# Changing an antibody Fv against an Oceanicaulis DUF6916 protein

The target is a DUF6916 family protein from Oceanicaulis, or possibly one domain of it: MTTIEKLTADIFKPLVGETFDMEGRSLTLKTVSEGKAPTPSLPTPFTLEFSGPEDFHPMSAYALSHDAIGSHDLLIHRVGPSDEPLFQIIFG

The starting Fv, numbered sequentially along each chain, is: VH: EVQLVESGGGLVQPGGSLRLSCATSGFTFSRYWMSWVRQAPGKGLVWIGEVDPDGSTTNYTPSLKDQFTISRDNAKNTLYLQMNSLRAEDTAVYYCTRLLGNGGVFRLRFLDYWGQGTLVTVSS VL: DIQMTQSPSSLSASVGDRVTITCRASQDIGEYLNWYQQKPGKAPKLLIYYANSLASGVPSRFSGSGSGTDFTFTISSLQPEDIATYYCQQSLDYPLTFGQGTKLEIK

All structures and binding changes here are computed by a model that evaluates predicted interfaces; none is measured.

1. What happens with heavy L to Q at position 100, G to K at 104 and R to E at 107? Heavy L100 rests on target L75, while G104 grazes target I4 and E5, and R107 grazes target L42 and G92. The mutant is computed to be unfavorable, so the starting Fv remains the working design. It has no reliable pose, leaving the cause unclear.

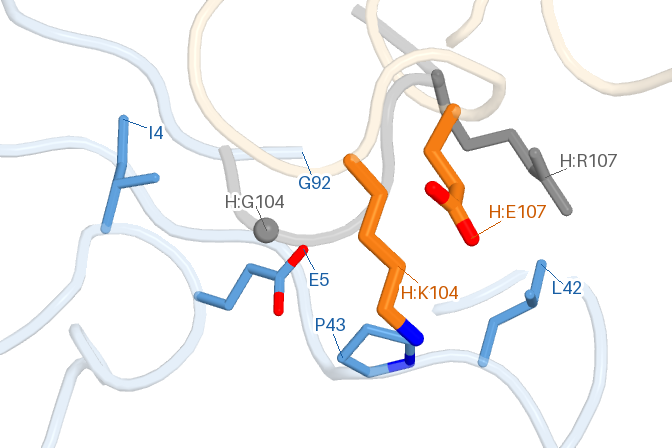
Heavy G to K at 104 and R to E at 107, with old side chains gray, new ones orange, and target I4, E5, L42 and G92 blue. Each close-up shows one of several predicted models, with close polar atoms joined by dashes; the discussion ignores those that don't recur across predictions.

2. How about heavy V to M at position 105 and F to N at 106? V105 lies against target P43, and F106 has no lasting contact. The pair is expected to help and joins the working design. Neither new residue holds a steady contact, but heavy Y32 now touches and hydrogen-bonds to target D73, and heavy L100 reaches target A61. The benefit may therefore be indirect, through how the loops settle.

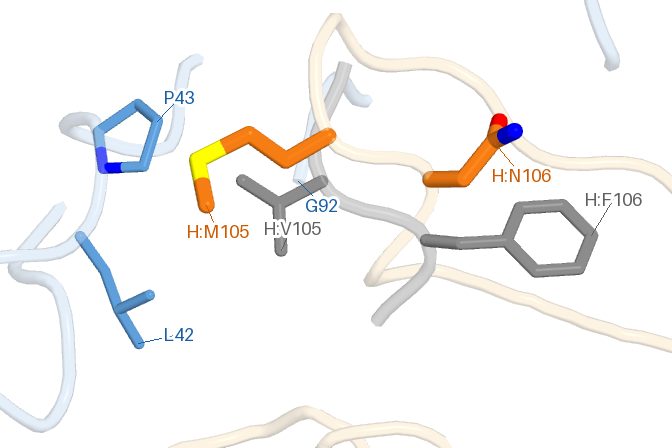
Heavy V to M at 105 and F to N at 106, with target L42, P43 and G92.

3. What follows from heavy G to V at position 101 and Y to S at 113? G101 brushes target I4, and Y113 leans on target S60. This mutant is expected to hurt badly and is dropped. It cannot be placed confidently; valine may restrict the loop, or the tyrosine ring may be missed.

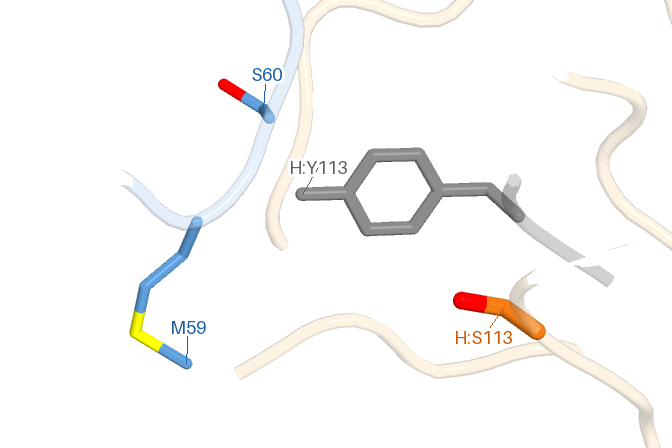
Heavy Y to S at 113, with target M59 and S60.

4. What if heavy F to L at position 110 accompanies light D to N at 28? Heavy F110 sits against target L75, while light D28 only skims target P38. The result is computed to be favorable, and both changes are kept. Heavy L110 hardly reaches L75, but light N28 settles onto P38. A neutral amide may suit the nonpolar proline ring better than a charge does, though neither change is tested alone.

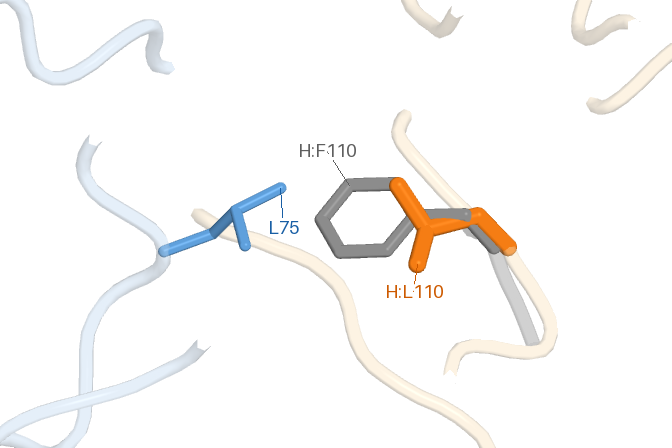
Heavy F to L at 110, with target L75.

5. How do light Y to D at position 49 and S to M at 56 fare? Y49, a framework residue, covers target L75 and H77 and hydrogen-bonds to H77. S56 touches target M59 and bonds to the backbone of P58 and M59. The mutant is computed to be strongly unfavorable and is discarded. No dependable pose emerges, plausibly because a packing ring and useful hydroxyls disappear together.

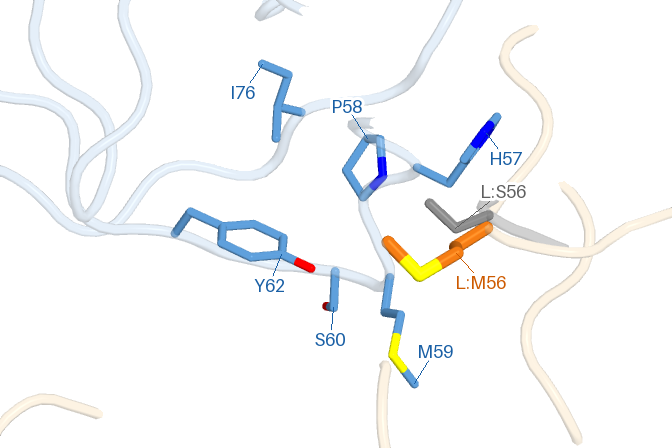
Light S to M at 56, overlaid on the earlier pose, with target P58, M59 and S60.

6. What comes of reverting heavy M to V at position 105 and light N to D at 28? Heavy M105 has no stable target partner, and light N28 rests on target P38. The reversal is expected to hurt, so the working design stands. Heavy V105 meets target K6 and L7, while light D28 loosens from P38. That fits a preference for asparagine there without proving it.

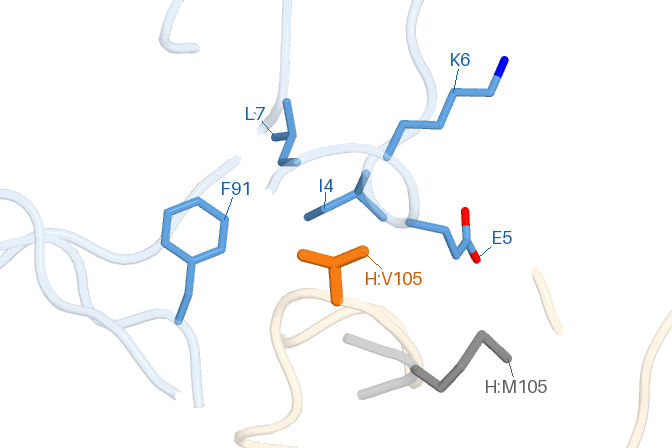
Heavy M to V at 105, the old binder overlaid on the new pose, with target K6 and L7.

7. What about heavy L to V at position 100, heavy L to Y at 108 and light Y to M at 49? Heavy L100 contacts target A61 and L75, heavy L108 contacts target I90, and light Y49 holds target L75 and H77. Together these changes are expected to hurt greatly, and none is kept. Heavy V100 retains only L75, heavy Y108 merely grazes I90 and G92, and light M49 touches H77 without a hydrogen bond. Heavy D112 also loses its bond to target S60, suggesting a poorer fit across the site.

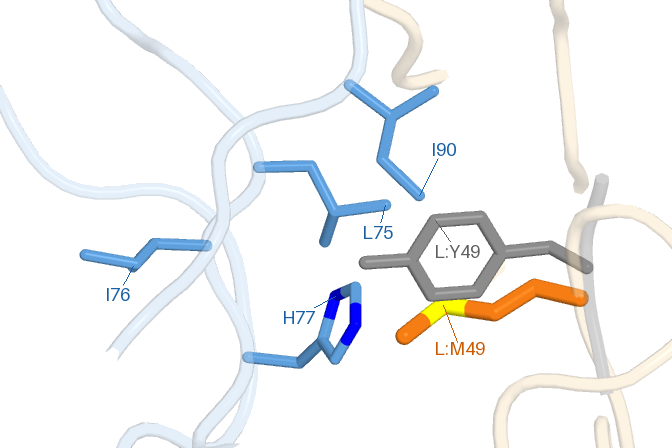
Light Y to M at 49, with target L75, H77 and I90.

8. Do heavy G to S at position 104 and M to I at 105 make a difference? Neither existing residue touches the target consistently. The pair is computed to be unfavorable and is left behind. S104 hydrogen-bonds to the backbone of target E5, and I105 brushes target L7 and L74. These added contacts do not explain the result.

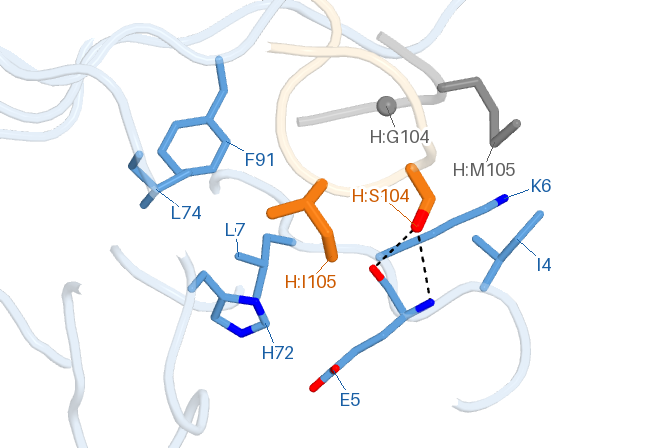
Heavy G to S at 104 and M to I at 105, the old binder overlaid on the new pose, with target E5, L7 and L74.

9. Where do heavy L to A at position 108 and light Y to E at 49 lead? Heavy L108 presses on target I90, and light Y49 on target L75 and H77. Computed to be highly unfavorable, the mutant is set aside. The pose shifts, with heavy A108 just reaching target G92 and light E49 skimming H77 and I90. Hydrogen bonds from heavy D112 to target S60 and light S56 to target P58 vanish. Lost nonpolar bulk probably unsettles the fit.

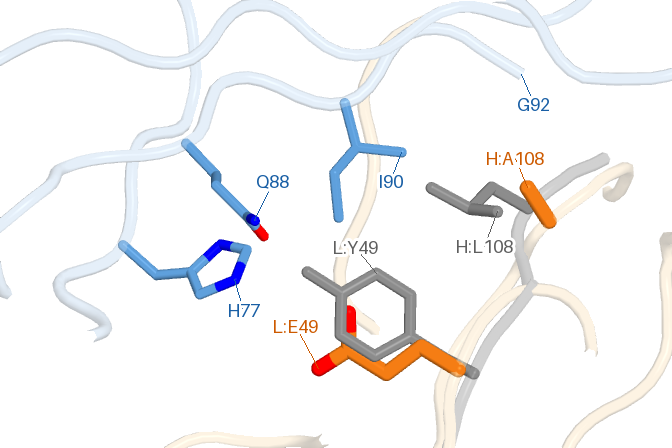
Light Y to E at 49 and heavy L to A at 108, the old binder overlaid on the new pose, with target H77, I90 and G92.

10. What is the effect of heavy G to L at position 103 and light G to I at 30? Heavy G103 grazes target F91 and G92, and light G30 grazes target P38. The changes are expected to hurt severely and are dropped. The pose is uncertain, but larger side chains may crowd the interface or strain the loops.

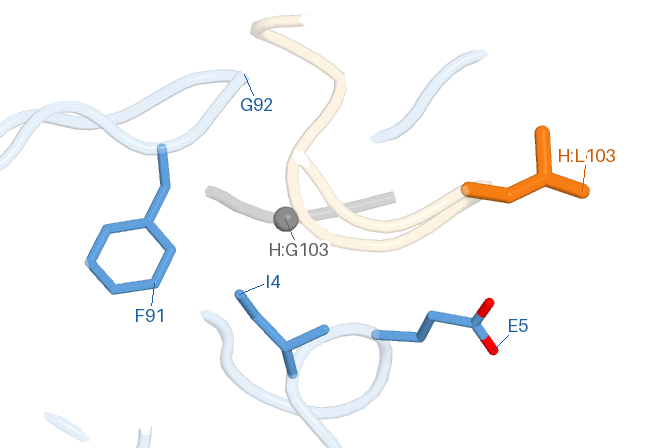
Heavy G to L at 103, overlaid on the earlier pose, with target F91 and G92.

11. How does heavy G to S at position 104 combine with light Y to R at 50? Heavy G104 lacks a steady contact, whereas light Y50 lies on target I90. The combination is computed to be very unfavorable and is not adopted. No trustworthy pose results; charged arginine may be a poor substitute for a ring against isoleucine.

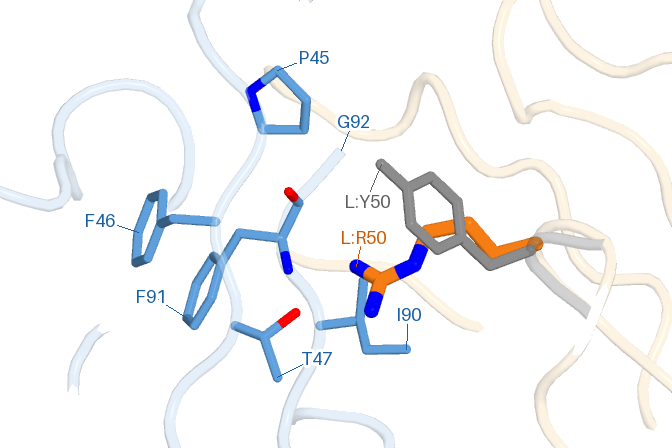
Light Y to R at 50, overlaid on the earlier pose, with target P45, I90 and G92.

12. What do heavy L to F at position 100 and light N to M at 28 bring? Heavy L100 spans target A61 and L75, and light N28 meets target P38. They are expected to hurt considerably, leaving the working design as it is. Heavy F100 keeps only L75, light M28 scarcely touches P38, and heavy D112 loses its bond to target S60. Shape seems to matter more than added hydrophobic bulk.

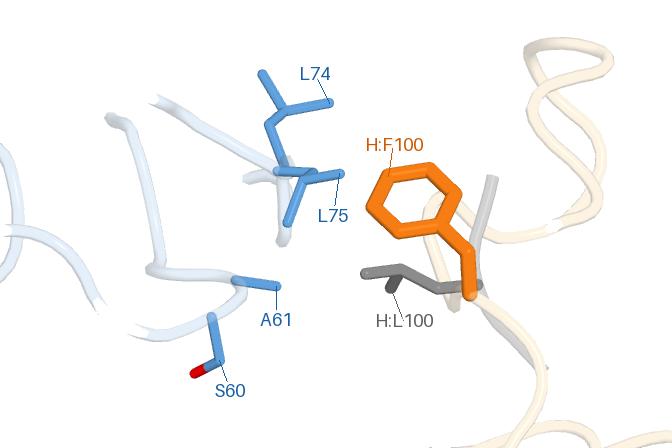
Heavy L to F at 100, with target S60, A61 and L75.

13. And heavy G to M at position 103 with R to L at 107? G103 skims target F91 and G92, while R107 rests against G92. This mutant is computed to be unfavorable and goes no further. M103 gains target H72 and L107 retains G92, so the contacts offer no clear explanation. As in mutant 10, the loop may miss glycine's flexibility at 103.

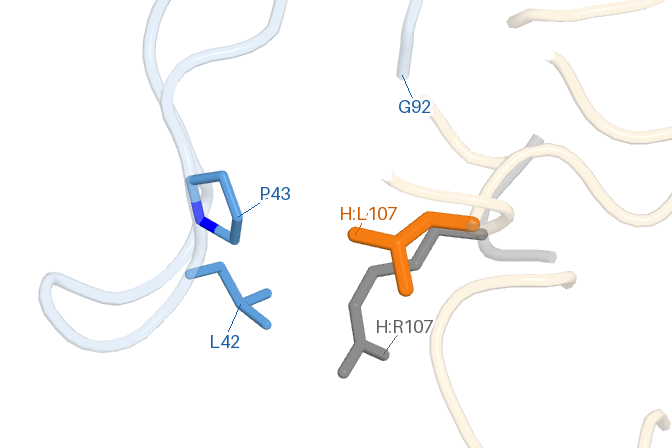
Heavy R to L at 107, with target L42, P43 and G92.

14. What results from heavy G to E at position 104, light E to R at 31 and light N to S at 52? Light E31 brushes target K36, and the others have no lasting contact. The set is expected to help and enters the working design. None of the new residues contacts the target steadily, but the pose moves. Heavy R31 gains a salt bridge to target E23, heavy Y32 meets target A61, and heavy M105 meets target L7. Meanwhile heavy L100 leaves A61, and heavy N102 loses target L74 and its bond to the L75 backbone. The gain plausibly comes from this repositioning, with no single change earning the credit.

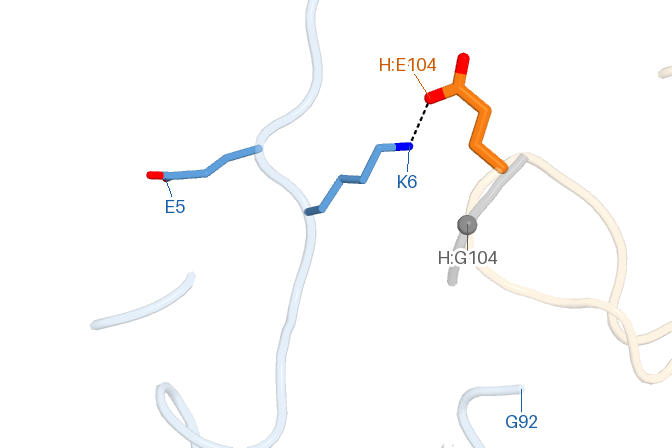
Heavy G to E at 104, with target E5, K6 and G92.

15. How do heavy R to M at position 31 and L to I at 100 play out? R31 forms salt bridges with target E23 and D73, and L100 sits on target L75. The mutant is computed to be markedly unfavorable and is rejected. M31 only grazes D73, and I100 only grazes L75. Heavy L110 and light Y49 pick up L75, but other contacts go, including heavy R107's backbone bond to target G92. Losing the charge pairing is a likely contributor.

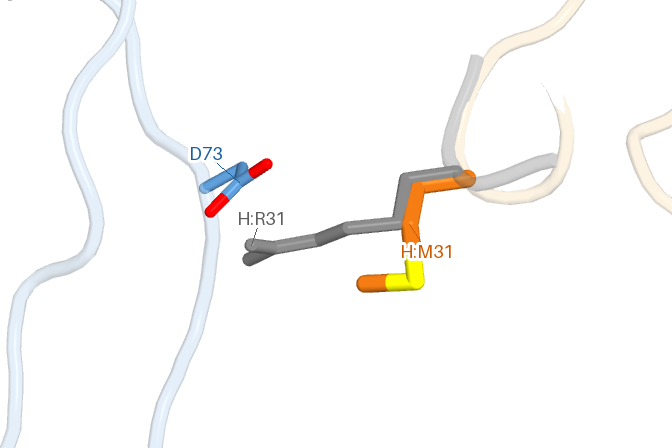
Heavy R to M at 31, the old binder overlaid on the new pose, with target D73.

The best design is mutant 14, which also carries the changes from mutants 2 and 4. It has a confidently predicted interface and is computed to be far more favorable than the start: VH: EVQLVESGGGLVQPGGSLRLSCATSGFTFSRYWMSWVRQAPGKGLVWIGEVDPDGSTTNYTPSLKDQFTISRDNAKNTLYLQMNSLRAEDTAVYYCTRLLGNGEMNRLRLLDYWGQGTLVTVSS VL: DIQMTQSPSSLSASVGDRVTITCRASQNIGRYLNWYQQKPGKAPKLLIYYASSLASGVPSRFSGSGSGTDFTFTISSLQPEDIATYYCQQSLDYPLTFGQGTKLEIK

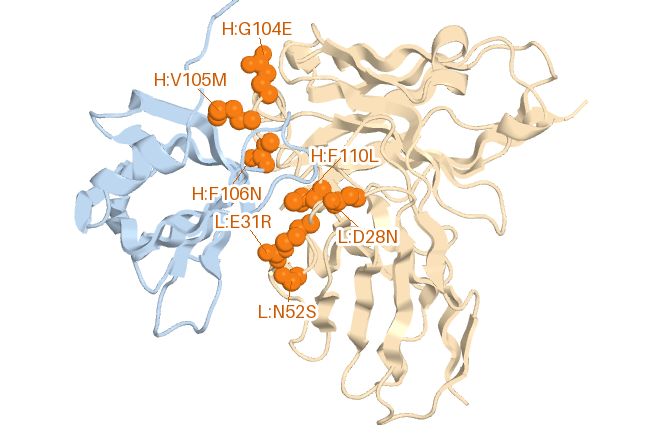
The final complex, with the target pale blue, the binder pale orange and side chains that differ from the start as orange spheres.

What does this target want? The predictions favor well-fitted nonpolar groups on its strands: heavy L100 on target L75, and heavy L108 and light Y50 on target I90. Light Y49 supplies a ring against target M59 and H77, plus hydrogen bonds to H77 and Q88. Every mutant replacing one of these binder residues is expected to hurt, though each carries other changes too.

Around that core, the predictions favor a positive heavy R31 facing target E23 and D73, and small hydroxyl side chains, light S53 and S56, bonding to target Q88 and H77 respectively. Neutral light N28 and aromatic light Y32 suit target P38, and heavy M105 offers a flexible nonpolar partner for target L7. Heavy N106 and R107 bond to the target backbone at I90 and G92.

The predictions argue against acidic residues at light 49, reshaping the leucines at heavy 100 and 108, removing the charge at heavy 31, and adding bulk at heavy 103. They also favor judging the whole pose, since a mutant can gain a contact and still be computed to be unfavorable.